Student: The target is a quercetin dioxygenase-like cupin family protein from Pigmentiphaga litoralis.

Target sequence: MTHPVRRVITGHDAQGKAIVVSDGPATAVRTNPLRPGWQSTEVWRTTESPARIGLELEPDPTAGSHRIMPDPQGTIVRVAHFEPDSEALRNLDPDTSRQIFSAMGNAQASTYSAGGRHPLMHRTQSVDYAIVLSGELYLVLDDEDVRLTAGDVVVQRGTNHAWSNRSTERASIAFILIDGAFDADLAGVLP

Starting minibinder: GSSSDDYMEQYVAFFAEVLELLKKGKYEEVAKNVGEFLNQNFGISEAESEKDFEDFFKNADPGLTAKEILRLLLEKVQEMIKKN

A model of the two together, with the target as the first chain:
Amino acid sequence: MTHPVRRVITGHDAQGKAIVVSDGPATAVRTNPLRPGWQSTEVWRTTESPARIGLELEPDPTAGSHRIMPDPQGTIVRVAHFEPDSEALRNLDPDTSRQIFSAMGNAQASTYSAGGRHPLMHRTQSVDYAIVLSGELYLVLDDEDVRLTAGDVVVQRGTNHAWSNRSTERASIAFILIDGAFDADLAGVLP
Amino acid sequence: GSSSDDYMEQYVAFFAEVLELLKKGKYEEVAKNVGEFLNQNFGISEAESEKDFEDFFKNADPGLTAKEILRLLLEKVQEMIKKN
């Protein structure tokens, strides 16, 4: 684990002056011991809209055992580091991928099936802003791929997708997840 | 509906590698890495987990395929997460 994400949190002193309240590594890191460069860091989350901003800083919302997805009307900021796709991942069959999703508490998220385009295919009920920070990633959709490099921005409107690192180097990407709702017309046609 | 989990990509990638180790019969390596995974991602004792999975493999039916072993291993992982 070699990719700390510096997190700078600002706030206010008693007179309302802007100050830095915390400046250090974000601590909510999840890792893959068999692929050490693969990690996900939750930087912050909000739990309502409009967000509440008090004089005192709230307890770190990324501490402890928290829900992984945005709270209703909430947001999450996450920075992910992707190692190149391994042969193990590329060769993973749909039934095994679904079993892993099920065991880890999210059986319904996986959309990977026989003839599917990537084992990580999934869909979320959210609008995501994704900003590539370094390296190269492919956004894999149902019928097409999008090659992305540093500075590229994706607006993901709850679409079935996977992120694929087809290069030979680690890539990094920031995600801002915003809790969303599929309108009835869309919900009615999703498989 | 259910909201998706961005950490699922990491978990799927991890267990894909575990499956390859199981195909090679590297059970001690699997026990060590699953223990480390549970500690790093769920705060479960690494040493206790590693020992539990070593016993799991010691008692496994030798006629099982790697995929069948993975299925049973995932059931045990799920139980351990639920208890902790």
């Amino acid at each position: 684990m070699t990719h700390p994400v510096r997190r700078v949190i600002t706030g206010h002193d008693a007179q309302g002056k802007a100050i830095v309240v915390s400046d250090g590594p974000a601590t909510a890191v999840r890792t893959n011991p068999l692929r050490p460069g693969w990690q996900s860091t939750e930087v912050w989350r909000t739990t309502e809209s409009p967000a509440r901003i008090g004089l005192e800083l709230e307890p770190d919302p990324t501490a402890g055992s928290h829900r992984i997805m945005p709270d209703p009307q909430g947001t999450i900021v996450r920075v992910a580091h992707f190692e190149p796709d391994s042969e193990a991942l590329r060769n993973l069959d749909p039934d095994t991928s679904r079993q892993i999703f099920s065991a880890m508490g999210n059986a319904q998220a996986s959309t990977y099936s026989a003839g599917g385009r990537h084992p990580l295919m999934h869909r979320t009920q959210s609008v995501d802003y994704a900003i590539v920070l370094s390296g190269e990633l492919y956004l894999v959709l149902d019928d097409e791929d999008v090659r992305l490099t540093a500075g590229d921005v994706v607006v993901q409107r709850g679409t079935n997708h996977a992120w694929s690192n087809r290069s030979t180097e680690r890539a990094s990407i920031a995600f801002i997840l915003i809790d969303g709702a599929f309108d009835a017309d869309l919900a009615g046609v999703l498989p | 509906g259910s909201s998706s989990d961005d950490y699922m990509e990491q978990y799927v990638a991890f267990f894909a590698e575990v499956l390859e180790l199981l195909k090679k019969g590297k059970y001690e390596e699997v026990a060590k890495n699953v223990g480390e995974f549970l500690n790093q991602n769920f705060g479960i004792s690494e040493a206790e987990s590693e020992k539990d999975f070593e016993d799991f493999f010691k008692n496994a039916d030798p006629g099982l395929t790697a995929k069948e072993i993975l299925r049973l291993l995932l059931e045990k992982v799920q139980e351990m997460i639920k208890k902790n």

Tutor: All structures and outcomes here are computed predictions, not laboratory measurements.

Student: The first mutant is Q10→K. In the binder's first helix, Q10 touches target R30, T31 and W38 and hydrogen-bonds to the T31 backbone. What happens?

Tutor: The prediction is essentially unchanged, so the starting sequence remains the working design. The lysine loses those contacts and sits near the like-charged R30. The binder also shifts, which may offset the cost.

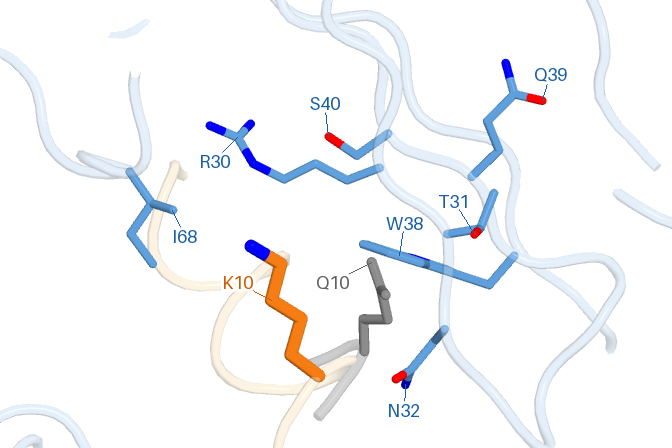
Q10→K near target R30, T31 and W38, with the old side chain gray, the new one orange and target residues blue. Only one of the repeated predictions is pictured each time, with dashes for its possible hydrogen bonds; the description keeps to bonds found in a majority of the models.

Student: What about E36→A, where the glutamate in the second helix rests against target P33?

Tutor: It comes out level. Alanine still reaches P33, suggesting that this contact needs neither the charge nor the length.

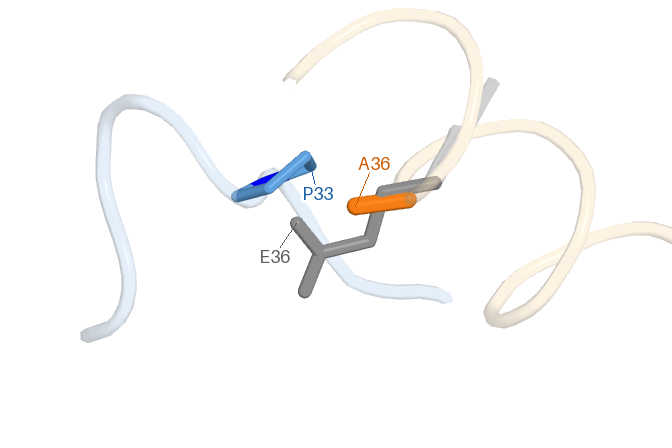
E36→A beside target P33.

Student: Binder Y7 lies against target R30 and I68. How does Y7→D fare?

Tutor: Again there is no appreciable change, and the working design stays. Aspartate gives up I68 but forms a salt bridge with R30, perhaps an even trade.

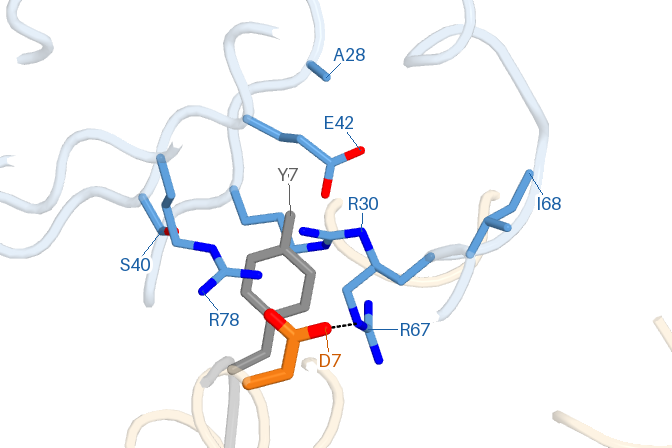
Y7→D with target R30, S40 and I68.

Student: Next is E20→K/F37→H. E20 touches target A88, while F37, in the second helix, contacts target P33 and M104.

Tutor: That is a predicted loss. Lysine keeps A88, but histidine only grazes P33 and leaves M104. A smaller, more polar ring probably suits those nonpolar partners less, though the charge reversal could also contribute.

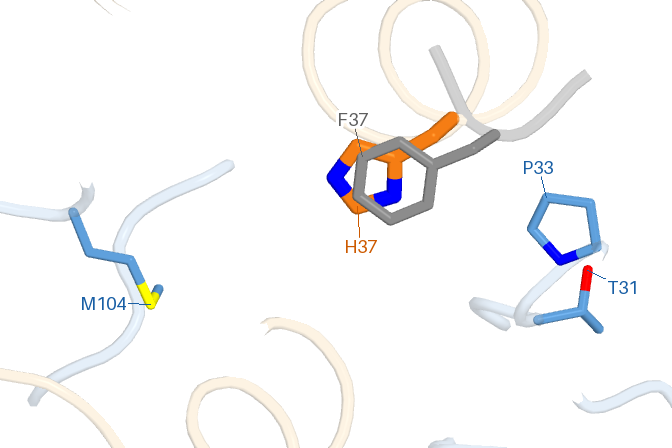
F37→H with target T31, P33 and M104.

Student: And L19→E/K67→R? L19 just brushes target L92 and T96, and K67, in the fourth helix, forms a salt bridge with target D93.

Tutor: The modelled interaction gets weaker. Arginine keeps the bridge and adds T96, while glutamate hardly meets L92. The contacts give no clear explanation; placing a charge beside that leucine may be costly.

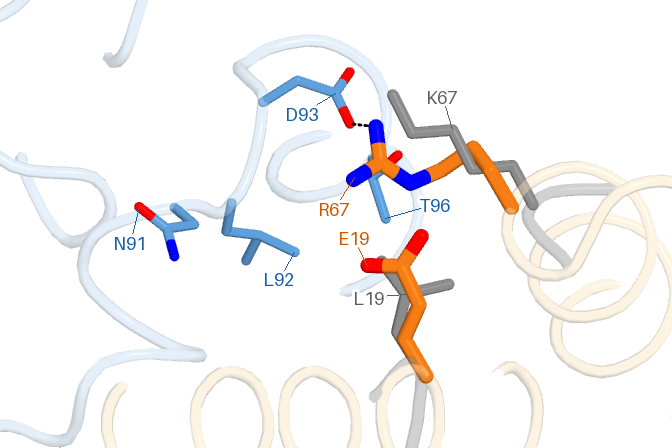
L19→E/K67→R near target L92, D93 and T96.

Student: In the second helix, N41 touches target R30 and makes hydrogen bonds with R30 and the T31 backbone. What does N41→F do?

Tutor: It gives a predicted gain and becomes the working design. The ring lies against target R30, N32 and W38, and the binder shifts, with its Y7 now touching W38 and hydrogen-bonding to R30 and S40. Aromatic packing around the tryptophan plausibly outweighs the lost bonds.

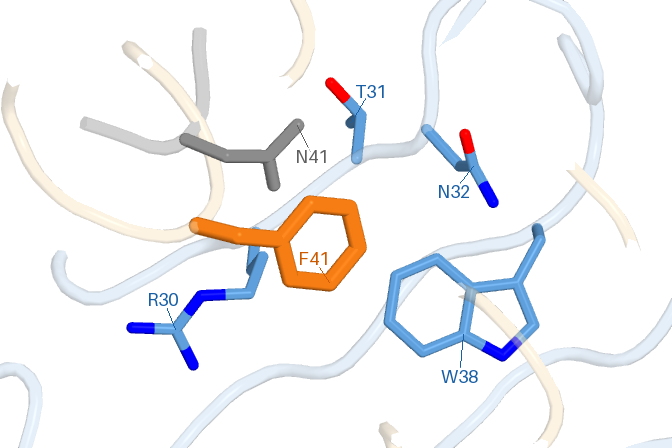
N41→F among target R30, T31, N32 and W38.

Student: Its neighbor Q40 now hydrogen-bonds to target R30 and to both the backbone and side chain of T31. What about Q40→S?

Tutor: This mutant comes out far behind in the prediction. Serine retains only the bond to the T31 backbone. Glutamine's reach and amide group seem necessary to hold this target loop fully.

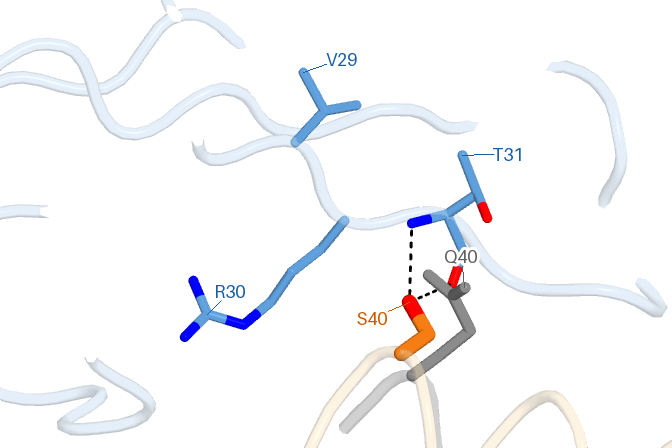
Q40→S beside target V29, R30 and T31.

Student: Then G1→S/Y7→E. The terminal G1 scarcely touches target H122. Y7 bonds to target R30 and S40 and also lies against W38 and I68.

Tutor: The result is a predicted loss. Serine skims target M69 and N106, and glutamate has only a salt bridge with R30. Aspartate was tolerated earlier, but tyrosine has more to lose in the shifted pose. That is a likely reason, although the two substitutions aren't separated.

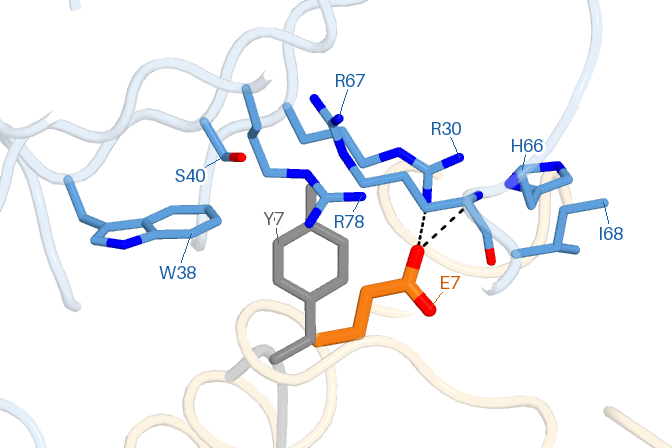
Y7→E with target R30, W38, S40 and I68.

Student: Binder Q10 now hydrogen-bonds to target N32 and touches W38. How about Q10→E?

Tutor: It falls behind in the prediction, despite bonding to N32 and W38 and forming a salt bridge with target R35. Binder F41 loses N32 and Q40 packs less against T31, so the glutamate may disturb its neighbors. An added salt bridge doesn't guarantee a gain.

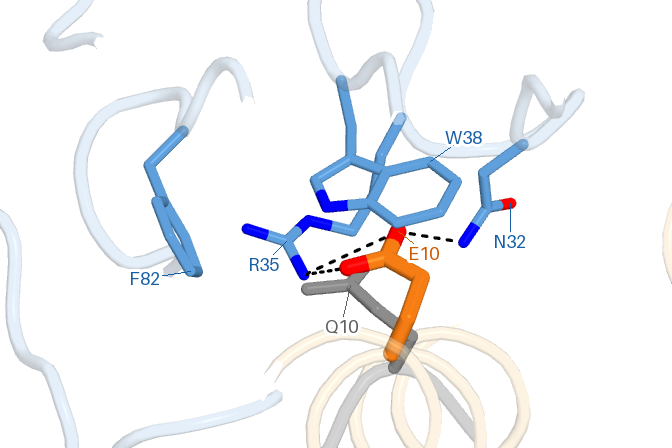
Q10→E with target N32, R35 and W38.

Student: What of S3→A/E9→Q, early in the first helix? S3 makes a backbone hydrogen bond with target H161; E9 touches target A162 and bonds to the W163 backbone.

Tutor: The modelled interaction gets stronger, and this becomes the working design, with F41 retained. Alanine nestles against target M69 and L177. Glutamine keeps the glutamate's contacts and also rests against W163. Nonpolar packing and an uncharged hydrogen-bonding group could each help, so neither gets sole credit.

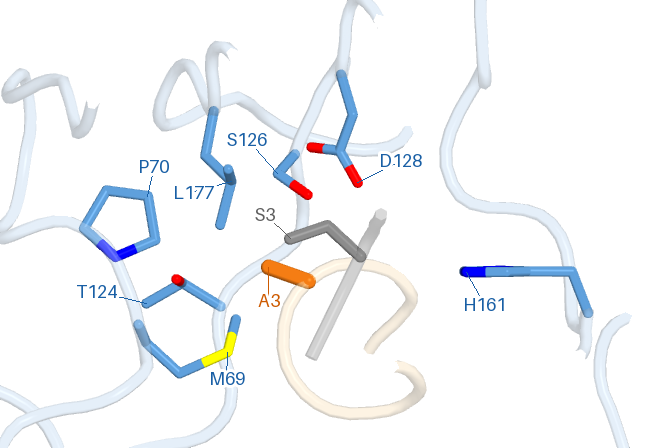
S3→A near target M69, H161 and L177.

Student: Binder A16 sits against target A88 and L92. What happens with A16→K?

Tutor: There is a large predicted loss. Lysine hydrogen-bonds to target S97 and the N91 backbone but loses L92, and binder E17 loses its bond to target S86. A long, charged side chain probably fits poorly where a methyl group allowed close approach.

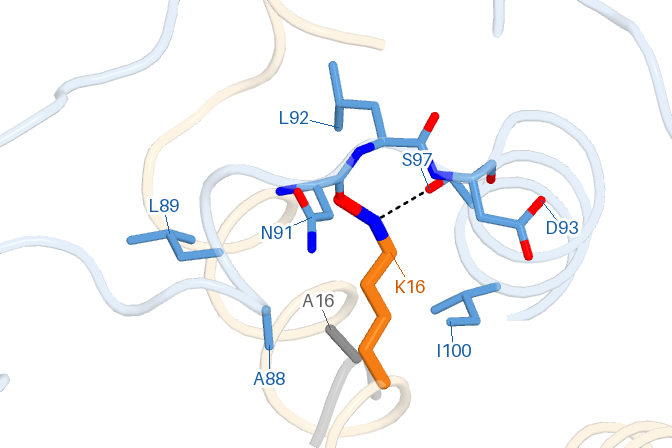
A16→K with target A88, N91, L92 and S97.

Student: Near the end of the fourth helix, I81 touches target A107. And I81→A?

Tutor: The modelled interaction gets much weaker. Alanine has no lasting target contact, and binder M8 and Y11 lose contacts with target G105 and Q108. Isoleucine's particular shape may support this whole edge of the interface.

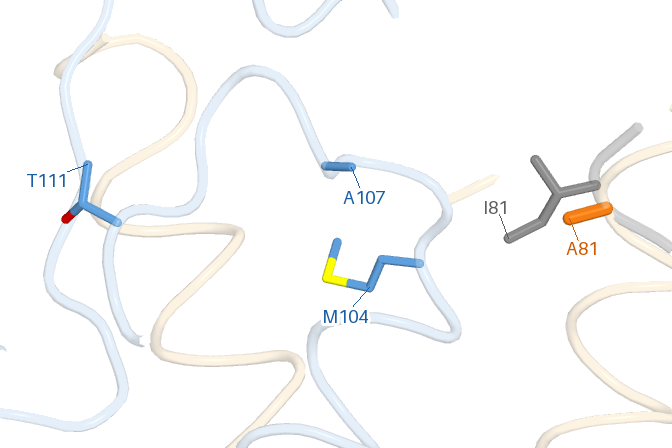
I81→A near target M104, A107 and T111.

Student: Next comes F14→M/K82→T. F14 lies against target P33 and L34, while K82 only grazes target S110.

Tutor: The pair lands far behind in the prediction. Methionine keeps L34 but trades P33 for N32, and threonine has no persistent contact. Losing the ring against proline is a plausible cause, though K82 may matter too.

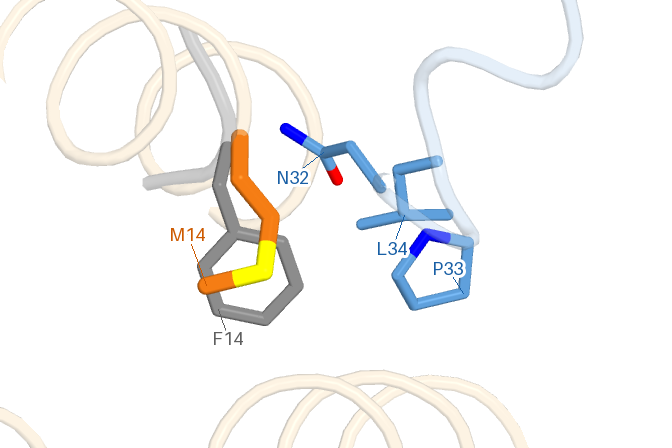
F14→M beside target N32, P33 and L34.

Student: What about L19→V/I81→Y? L19 lightly touches target L92 and T96, and I81 meets A107.

Tutor: Another large predicted loss. Valine just brushes T96; tyrosine leaves A107 and skims target M104. The G105 and Q108 contacts vanish as they did with alanine, which suggests that position 81 needs fit more than bulk. Valine's share is unresolved.

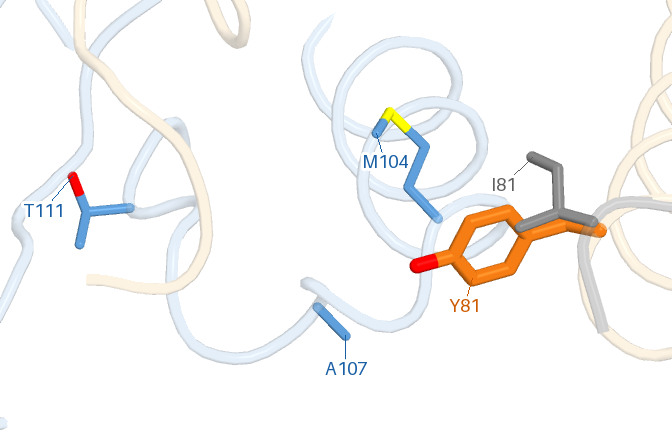
I81→Y near target M104, A107 and T111.

Student: And F41→W/V77→A? F41 contacts target R30, N32 and W38, while V77, in the fourth helix, touches target M104.

Tutor: The modelled interaction weakens. Tryptophan keeps R30 and bonds to the T31 backbone but loses N32 and W38, and alanine no longer reaches M104. Either an oversized ring or thinner cover for M104 could be responsible.

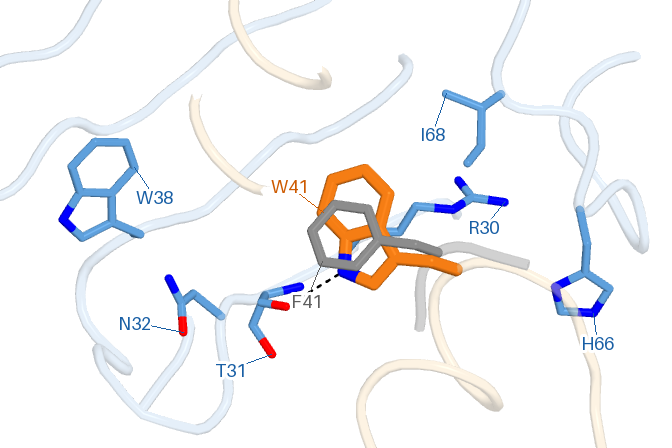
F41→W with target R30, T31, N32 and W38.

Student: How does F15→L/Q40→F do? F15 lies against target I100 and M104, and Q40 has its hydrogen bonds to R30 and T31.

Tutor: It comes out far behind, and the prediction cannot place the binder reliably, so there are no new contacts to interpret. Phenylalanine lacks glutamine's bonding groups and leucine offers less surface than the original ring, but their effects can't be separated.

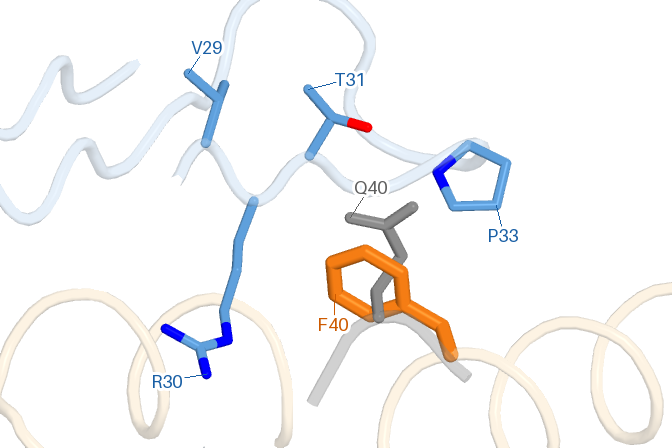
Q40→F with target V29, R30, T31 and P33.

Student: Which design is best overall?

Tutor: The one carrying S3→A/E9→Q/N41→F, a large predicted gain over the start, with a confidently modelled interface.

Final sequence: GSASDDYMQQYVAFFAEVLELLKKGKYEEVAKNVGEFLNQFFGISEAESEKDFEDFFKNADPGLTAKEILRLLLEKVQEMIKKN

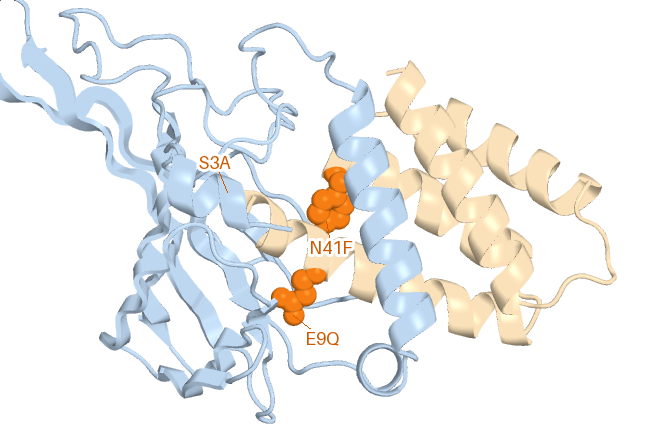
The final complex, with the target pale blue, the binder pale orange and side chains that differ from the start as orange spheres.

Student: What does this target want from a binder?

Tutor: The predictions favor engaging two main regions. Along the target's R30 to W38 stretch, they favor phenylalanine at binder position 41 and glutamine at 40 for its hydrogen bonds, with Q10 beside them. Aromatic Y7, F14 and F37 also appear useful, though their losing substitutions all came in pairs.

Across the target's helical surface from A88 to A107, they favor nonpolar side chains of matching size: a small alanine at 16 and isoleucine at 81, with M8, F15 and V77 surrounding target M104. Near the binder's N-terminus, A3 and Q9 are favored together, while position 36 tolerates alanine.

They argue against shortening Q40 or I81, putting lysine at 16, or putting glutamate at 10 once F41 is present. Here, new charged contacts are not predicted to improve on close packing and well-placed neutral hydrogen bonds.